Designing a minibinder for a C40 family peptidase

The target is a C40 family peptidase from a Bacillota bacterium: MEQNKGKEIARQFLGIPYRHGGRDSTGLDCLGLVYLFYKKLEIEIPTDDGRPYTTDWYKTDPERFVRGLLQVGRGINLNTEQLQPFDLVYFRVGGAVTHAGVMVDHRSFLHVMTGQSVRITPLNLAWKRRLRGARRLR

The starting binder is: NALSEEELIALLREDMREMRGVPGAEAGNPTVAQREYNALDLAINEAEAEQIRDFFDSRTPEEVYAILRQ

Predicted starting complex, target first:
């Protein structure tokens, strides 16, 4: 039942389109999706550090996003531990950590990217190579 | 240890399918330079980074697209 809960929660978000700064069912960015997913688990996380994320934030402070992520949960040692449902995963895209999602089972994650809608994606080799780290919130 | 050419191309194709909305790209139409920059994230060591740079540096943009867009 616990292992099915990740996909059950994820289905509530499937198809919501990407919107930069989006935080509701009409549109989400990756942080909005992560925030609302964990809210379904009664886990509150910050959605930003008190400043809006402009579309080019990574050009002036490329570590800003990962710095915020390191404040939630505990770090997962990807060399010695296995990813589990509900782990927060974050990825290098364009030379910096700019993307995040949530594991919904042992091999797939929920996320949304520019130009797409919320979907579940297998953690295939390309995503594994971009994977920068993971957090466990519970 | 380096990837075979087949492994490299398969990886680059998979990545291109996933990275349509990369930073710096305009409406999912990144330049070859932007694609190379984003593809370097895939390297786990310097040998692979050099393979990726060589893949892009040895080909025209048209040749890159022909291989990767299939």
């Amino acid at each position: 039942m616990e292992q099915n809960k990740g996909k059950e929660i994820a289905r509530q978000f499937l198809g919501i389109p990407y919107r930069h700064g989006g935080r509701d069912s009409t549109g989400l960015d990756c942080l909005g999706l992560v925030y609302l997913f964990y809210k379904k688990l009664e886990i509150e996380i910050p959605t930003d550090d008190g400043r809006p994320y402009t579309t080019d934030w990574y050009k002036t402070d490329p570590e800003r996003f990962v710095r915020g992520l390191l404040q939630v949960g505990r770090g997962i040692n990807l060399n010695t531990e296995q990813l589990q449902p509900f782990d927060l995963v974050y990825f290098r895209v364009g030379g910096a950590v700019t993307h995040a999602g949530v594991m919904v089972d042992h091999r797939s994650f929920l996320h949304v990217m520019t130009g797409q809608s919320v979907r579940i994606t297998p953690l295939n080799l390309a995503w594994k190579r971009r994977l920068r780290g993971a957090r466990r919130l519970r | 240890n380096a990837l075979s050419e087949e492994e490299l191309i398969a990886l680059l194709r998979e990545d291109m399918r996933e990275m349509r909305g990369v930073p710096g790209a305009e409406a999912g139409n990144p330049t070859v330079a932007q694609r190379e920059y984003n593809a370097l994230d895939l390297a786990i060591n310097e040998a692979e980074a050099e393979q990726i740079r060589d893949f892009f540096d040895s080909r025209t943009p048209e040749e890159v697209y022909a291989i990767l867009r299939q």

All structures and binding effects here come from computation rather than measurement.

1. Q: Would Glu18Met, Met19Thr and Arg20Leu together compromise the binder's hold? A: Yes, the predicted hold weakens, so the starting binder remains the working design. In binder helix 1, Met18 still touches target Trp127 but lacks glutamate's hydrogen bond to it and salt bridge to Arg119. The smaller Thr19 loses methionine's contacts with target Met113, Trp127 and Arg130, while loop position 20 loses only a glancing contact. No single substitution can be blamed.

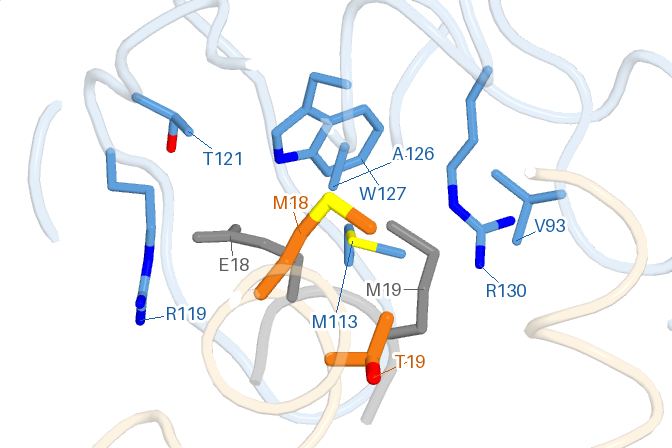
Glu18Met and Met19Thr near target Met113, Arg119, Trp127 and Arg130, with old side chains gray, new ones orange and target residues blue. Only one of the repeated predictions is pictured each time, with dashes for its possible hydrogen bonds; the text goes by what most predictions agree on, which may be fewer bonds.

2. Q: Does Leu11Lys make this a weaker binder? A: Yes, much weaker by prediction. Leu11, in helix 1, nestles against target Leu125, Ala126 and Arg129, whereas the lysine candidate cannot be placed reliably. A positive charge probably suits neither the nonpolar patch nor the arginine beside it.

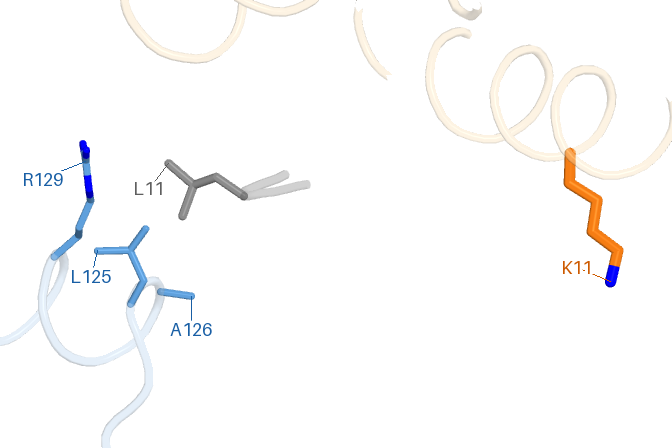
Leu11Lys overlaid on the earlier pose, beside target Leu125, Ala126 and Arg129.

3. Q: Is Leu11Glu likely to strengthen binding? A: No, predicted binding falls sharply, again without a dependable pose. Glutamate could in principle pair with target Arg129, but both charges fare badly here, suggesting that leucine's hydrophobic packing is what matters.

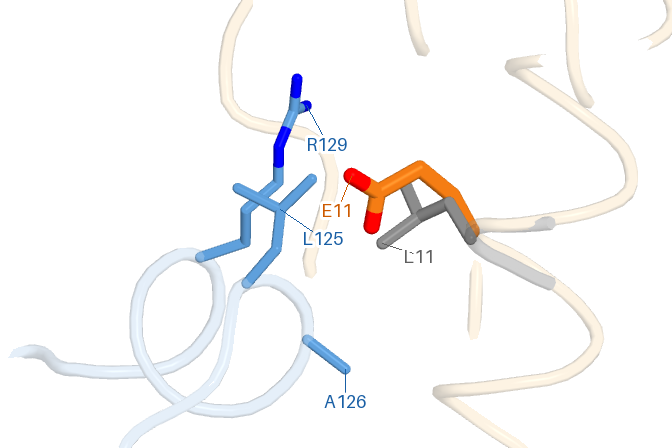
Leu11Glu overlaid on the earlier pose, beside target Leu125, Ala126 and Arg129.

4. Q: Would Glu18Met alone loosen the hold? A: Yes, the modelled hold loosens greatly. Methionine only grazes target Gln116, Asn124 and Trp127, and the bonds to Arg119 and Trp127 disappear, suggesting that this site favors a carboxylate. The contacts do not explain why candidate 1, which includes this substitution, suffers less.

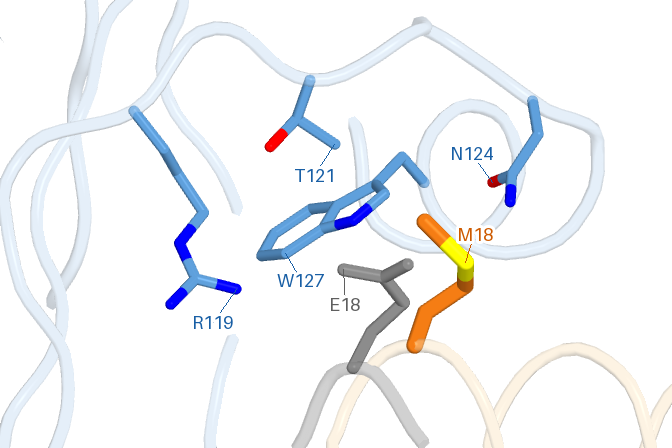
Glu18Met near target Arg119, Thr121, Asn124 and Trp127.

5. Q: Is the binder weaker with Pro61Asp? A: No, it is predicted to be stronger, and this becomes the working design. Neither residue at this helix 4 position makes steady contact with the target. Binder Ile44 newly rests against target Arg129, but the contacts do not show how the substitution produces the gain.

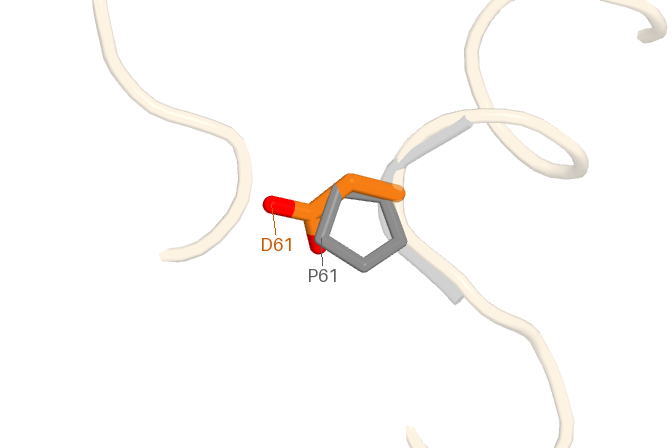
Pro61Asp, with no target residue close enough to draw.

6. Q: Are Glu14Ile, Arg35Met and Ile44Leu likely to strengthen binding? A: Yes, predicted binding improves, and all three join the working design. In helix 1, Ile14 gives up glutamate's hydrogen bonds to target Asn124 and the Ala126 backbone but still touches Ala126, a suitable nonpolar partner. Position 35 in helix 2 makes no lasting contact, and loop residue Leu44 keeps the contact with target Arg129. The backbones of binder Glu18 and Arg20 gain hydrogen bonds to target Gln116. The credit cannot be divided among the three.

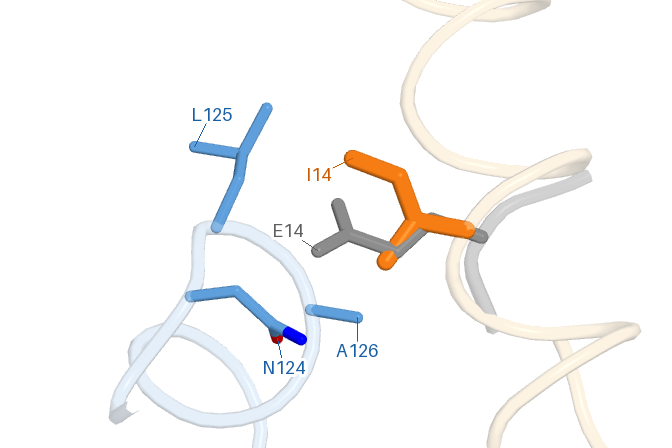
Glu14Ile beside target Asn124, Leu125 and Ala126.

7. Q: Would Arg17Tyr compromise the hold? A: Yes, severely in the model. Arg17, in helix 1, has no steady target partner, and tyrosine merely brushes target Gln116. The pose shifts: binder Ile14 gains target Trp127 and Arg130, but Leu11 loses target Leu125, Asp15 loses Ala126 and Glu18 loses Gln116. The ring may disturb how the helix sits.

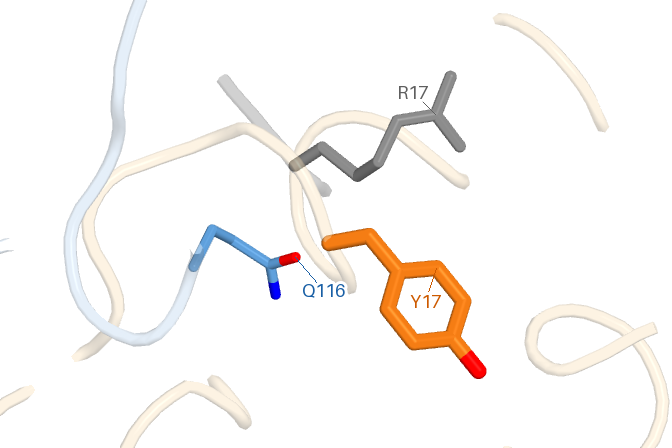
Arg17Tyr near target Gln116, with the old binder overlaid on the new pose.

8. Q: Do Glu18Met, Gly21Leu and Asn29Gly make a weaker binder? A: Yes, a far weaker one is predicted. In a shifted pose, Met18 trades glutamate's polar bonds for packing against target Val93 and Met113. In the binder loop, position 21 loses its light touch on target Thr114 and Gly115, and position 29 has no steady partner either way. Glu18Met is costly alone, so it may account for much of this.

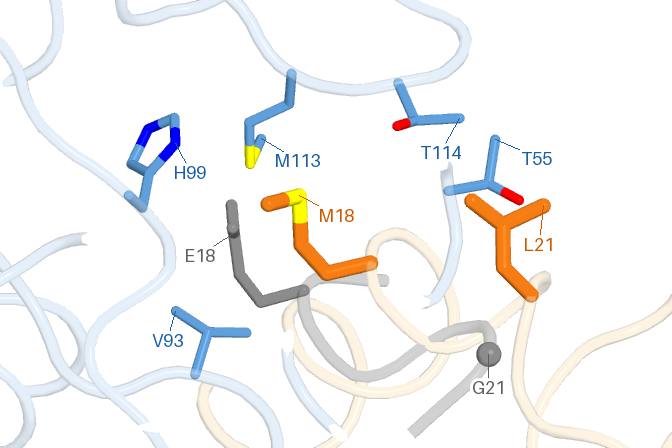
Glu18Met and Gly21Leu near target Val93, Met113 and Thr114, with the old binder overlaid on the new pose.

9. Q: Might Arg20Glu, Leu42Val and Leu44Ala strengthen binding? A: No, expected binding drops steeply, and no trustworthy pose emerges. In the working design, Leu42 of helix 2 lies against target Ala126, Arg129 and Arg130, and Leu44 also meets Arg129. Shorter side chains may leave these surfaces uncovered, although the charge reversal at position 20, whose backbone bonds to target Gln116, could also contribute.

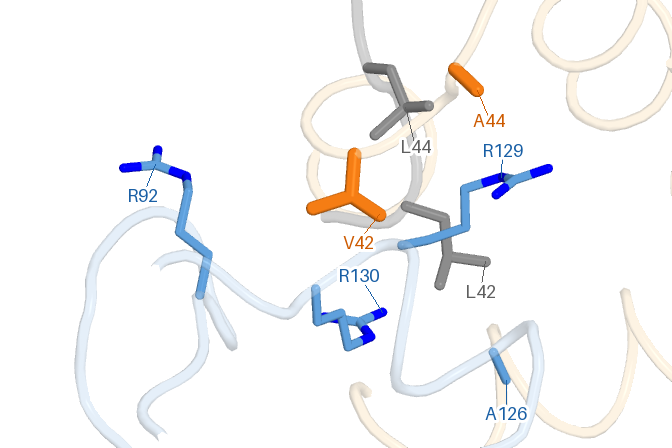
Leu42Val and Leu44Ala near target Arg92, Ala126, Arg129 and Arg130.

10. Q: Would Leu3Asp, Glu18Trp and Gly21His undermine the hold? A: Yes, the computed hold is far poorer, and the binder's placement is uncertain. Leu3, in the opening loop, loses the nonpolar side chain that lay against target Arg129. Tryptophan cannot reproduce Glu18's salt bridge, and histidine adds bulk near target Thr114 and Gly115. Any of these could matter.

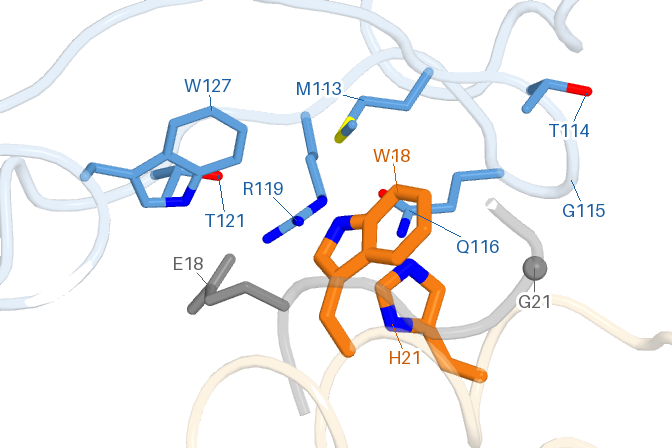
Glu18Trp and Gly21His overlaid on the earlier pose, near target Thr114, Gly115, Arg119 and Trp127.

11. Q: Is the binder weaker with Glu18Leu, Met19Ala and Leu40Phe? A: Yes, much weaker in the prediction. The pose shifts, and Leu18 meets target Val93, His99, Met113 and Trp127 without glutamate's polar bonds. Ala19 loses all of methionine's packing, and Phe40 in helix 2 loses a faint contact with target Arg92. The new nonpolar contacts apparently cannot offset the combined losses.

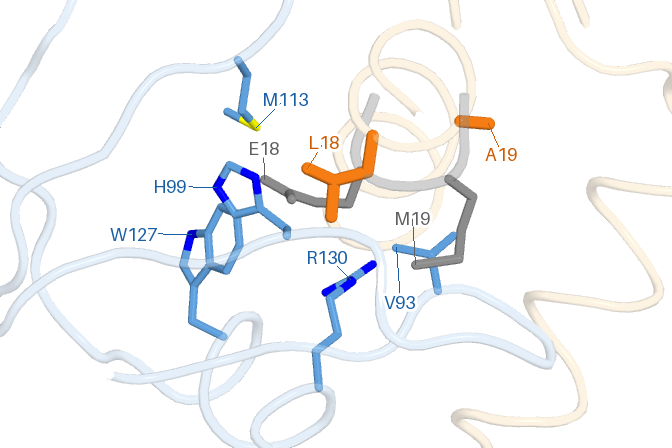
Glu18Leu and Met19Ala near target Val93, His99, Met113 and Trp127, with the old binder overlaid on the new pose.

12. Q: Are Leu11Lys, Asp15Ala and Glu48His likely to strengthen binding? A: No, predicted binding deteriorates greatly, with no reliable pose. The candidate removes two acids that form salt bridges: Asp15 in helix 1 with target Arg130, and Glu48 in helix 3 with target Arg129. Leu11Lys alone is already very damaging, so the cost of losing these bridges is unresolved.

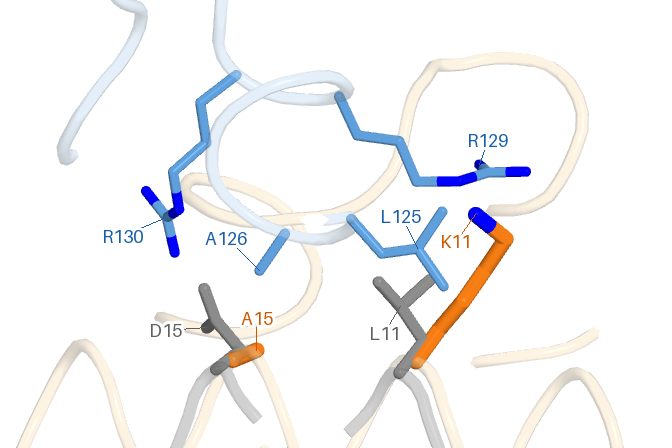
Leu11Lys and Asp15Ala overlaid on the earlier pose, near target Leu125, Ala126, Arg129 and Arg130.

13. Q: Would Glu18His, Met19Phe and Leu42Glu compromise the hold? A: Yes, the predicted loss is large, and the binder adopts a different pose. His18 and Glu42 keep no steady target contacts, while Phe19 leaves target Met113 and Trp127 to lie against Val93, Gly94 and Arg130. Nearby target arginines apparently do not guarantee an acid a partner, though three simultaneous changes obscure the cause.

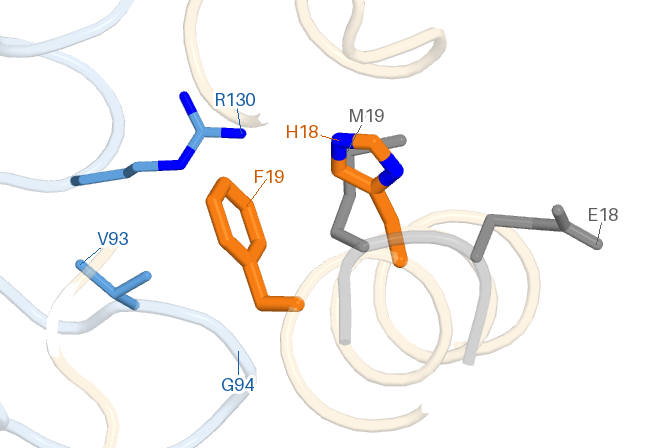
Met19Phe and Glu18His with target Val93, Gly94 and Arg130, the old binder overlaid on the new pose.

14. Q: Does Leu40Val make a weaker binder? A: No, it is predicted to be about equivalent, and the working design keeps leucine. Valine loses only a marginal contact with target Arg92, suggesting that this position contributes little. Binder Ile14 gains contact with target Asn124, and the Glu18 backbone bonds to target Arg119, without evident benefit.

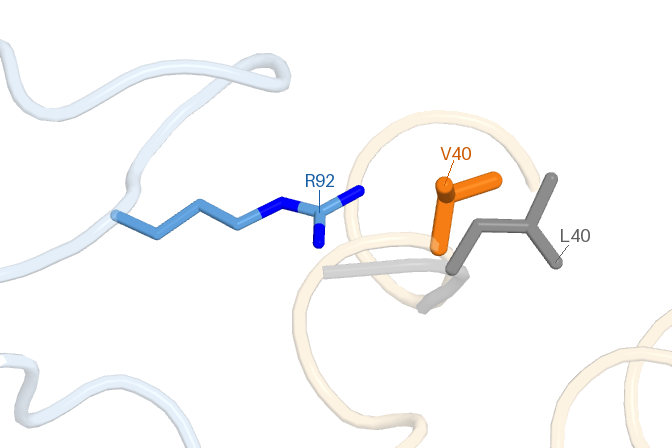
Leu40Val near target Arg92.

15. Q: Is Met16Asp likely to strengthen binding? A: No, it is computed to be roughly neutral and is not kept. Although it lies in helix 1, position 16 has no steady target contact with either residue, which may explain why a charge is tolerated.

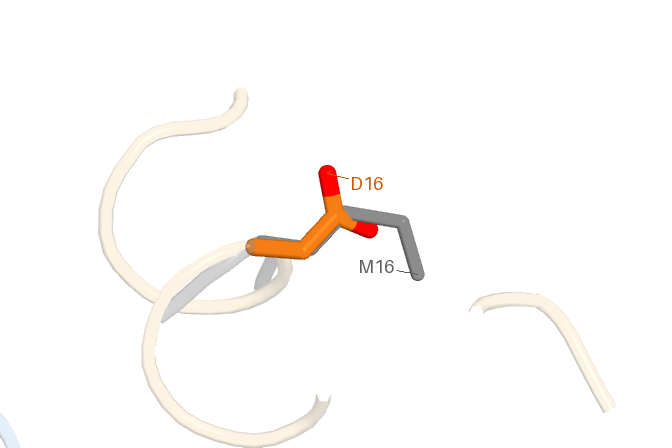
Met16Asp, with no target residue close enough to draw.

16. Q: Would Ala27Thr loosen the hold? A: Probably not; the modelled hold stays about the same, and alanine is retained. Neither residue at this loop position engages the target, so the added hydroxyl presumably has little to offer the interface.

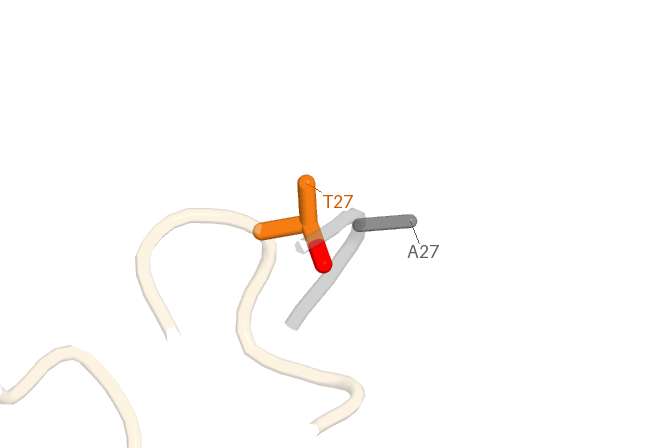
Ala27Thr, with no target residue close enough to draw.

17. Q: Is the binder weaker with Asp15Glu? A: Yes, far weaker by prediction. Glutamate keeps the salt bridge to target Arg130 but loses aspartate's contact with Ala126. Binder Leu11 and Ile14 also lose Ala126, and Glu18 loses its bond to target Gln116, despite a few new contacts elsewhere. The extra methylene probably keeps helix 1 from sitting as closely.

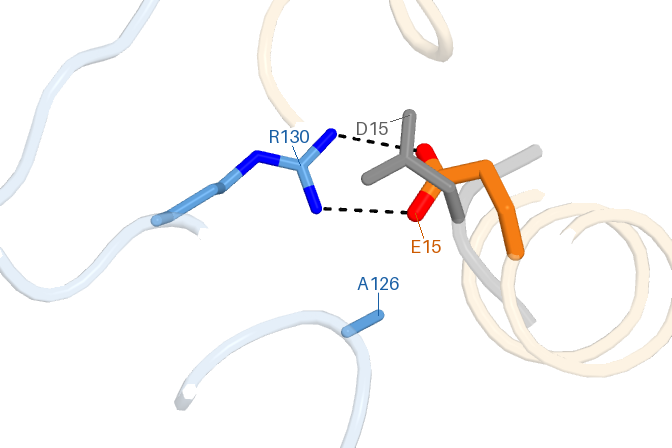
Asp15Glu beside target Ala126 and Arg130.

The best design is candidate 6, which carries Glu14Ile, Arg35Met, Ile44Leu and Pro61Asp and is predicted to bind far better than the starting binder: NALSEEELIALLRIDMREMRGVPGAEAGNPTVAQMEYNALDLALNEAEAEQIRDFFDSRTDEEVYAILRQ

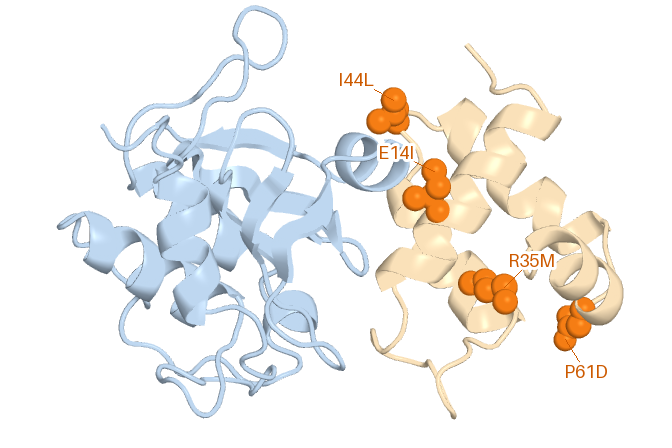
The final complex, with the target pale blue, the binder pale orange and side chains that differ from the start as orange spheres.

The predictions favor a binder that covers the target helix around Leu125, Ala126 and Arg129 with nonpolar side chains and offers acids to the surrounding arginines. Single substitutions give the clearest evidence, supporting leucine at binder position 11, a short aspartate at 15 for target Arg130, and glutamate at 18 for target Arg119 and Trp127.

With less direct support, the models favor nonpolar binder residues at 3, 14, 19, 42 and 44, and Glu48 opposite target Arg129. Binder Tyr37, Asn38 and Asp41 are untested but also carry the modelled interface, with Asp41 bridging target Arg92 and Arg130. Aspartate at binder position 61 is favored despite making no steady contact, while positions 16, 27 and 40 tolerate the substitutions tried. The changes to avoid, by these predictions, are a charge at 11, a longer acid at 15, tyrosine at 17 and loss of the carboxylate at 18.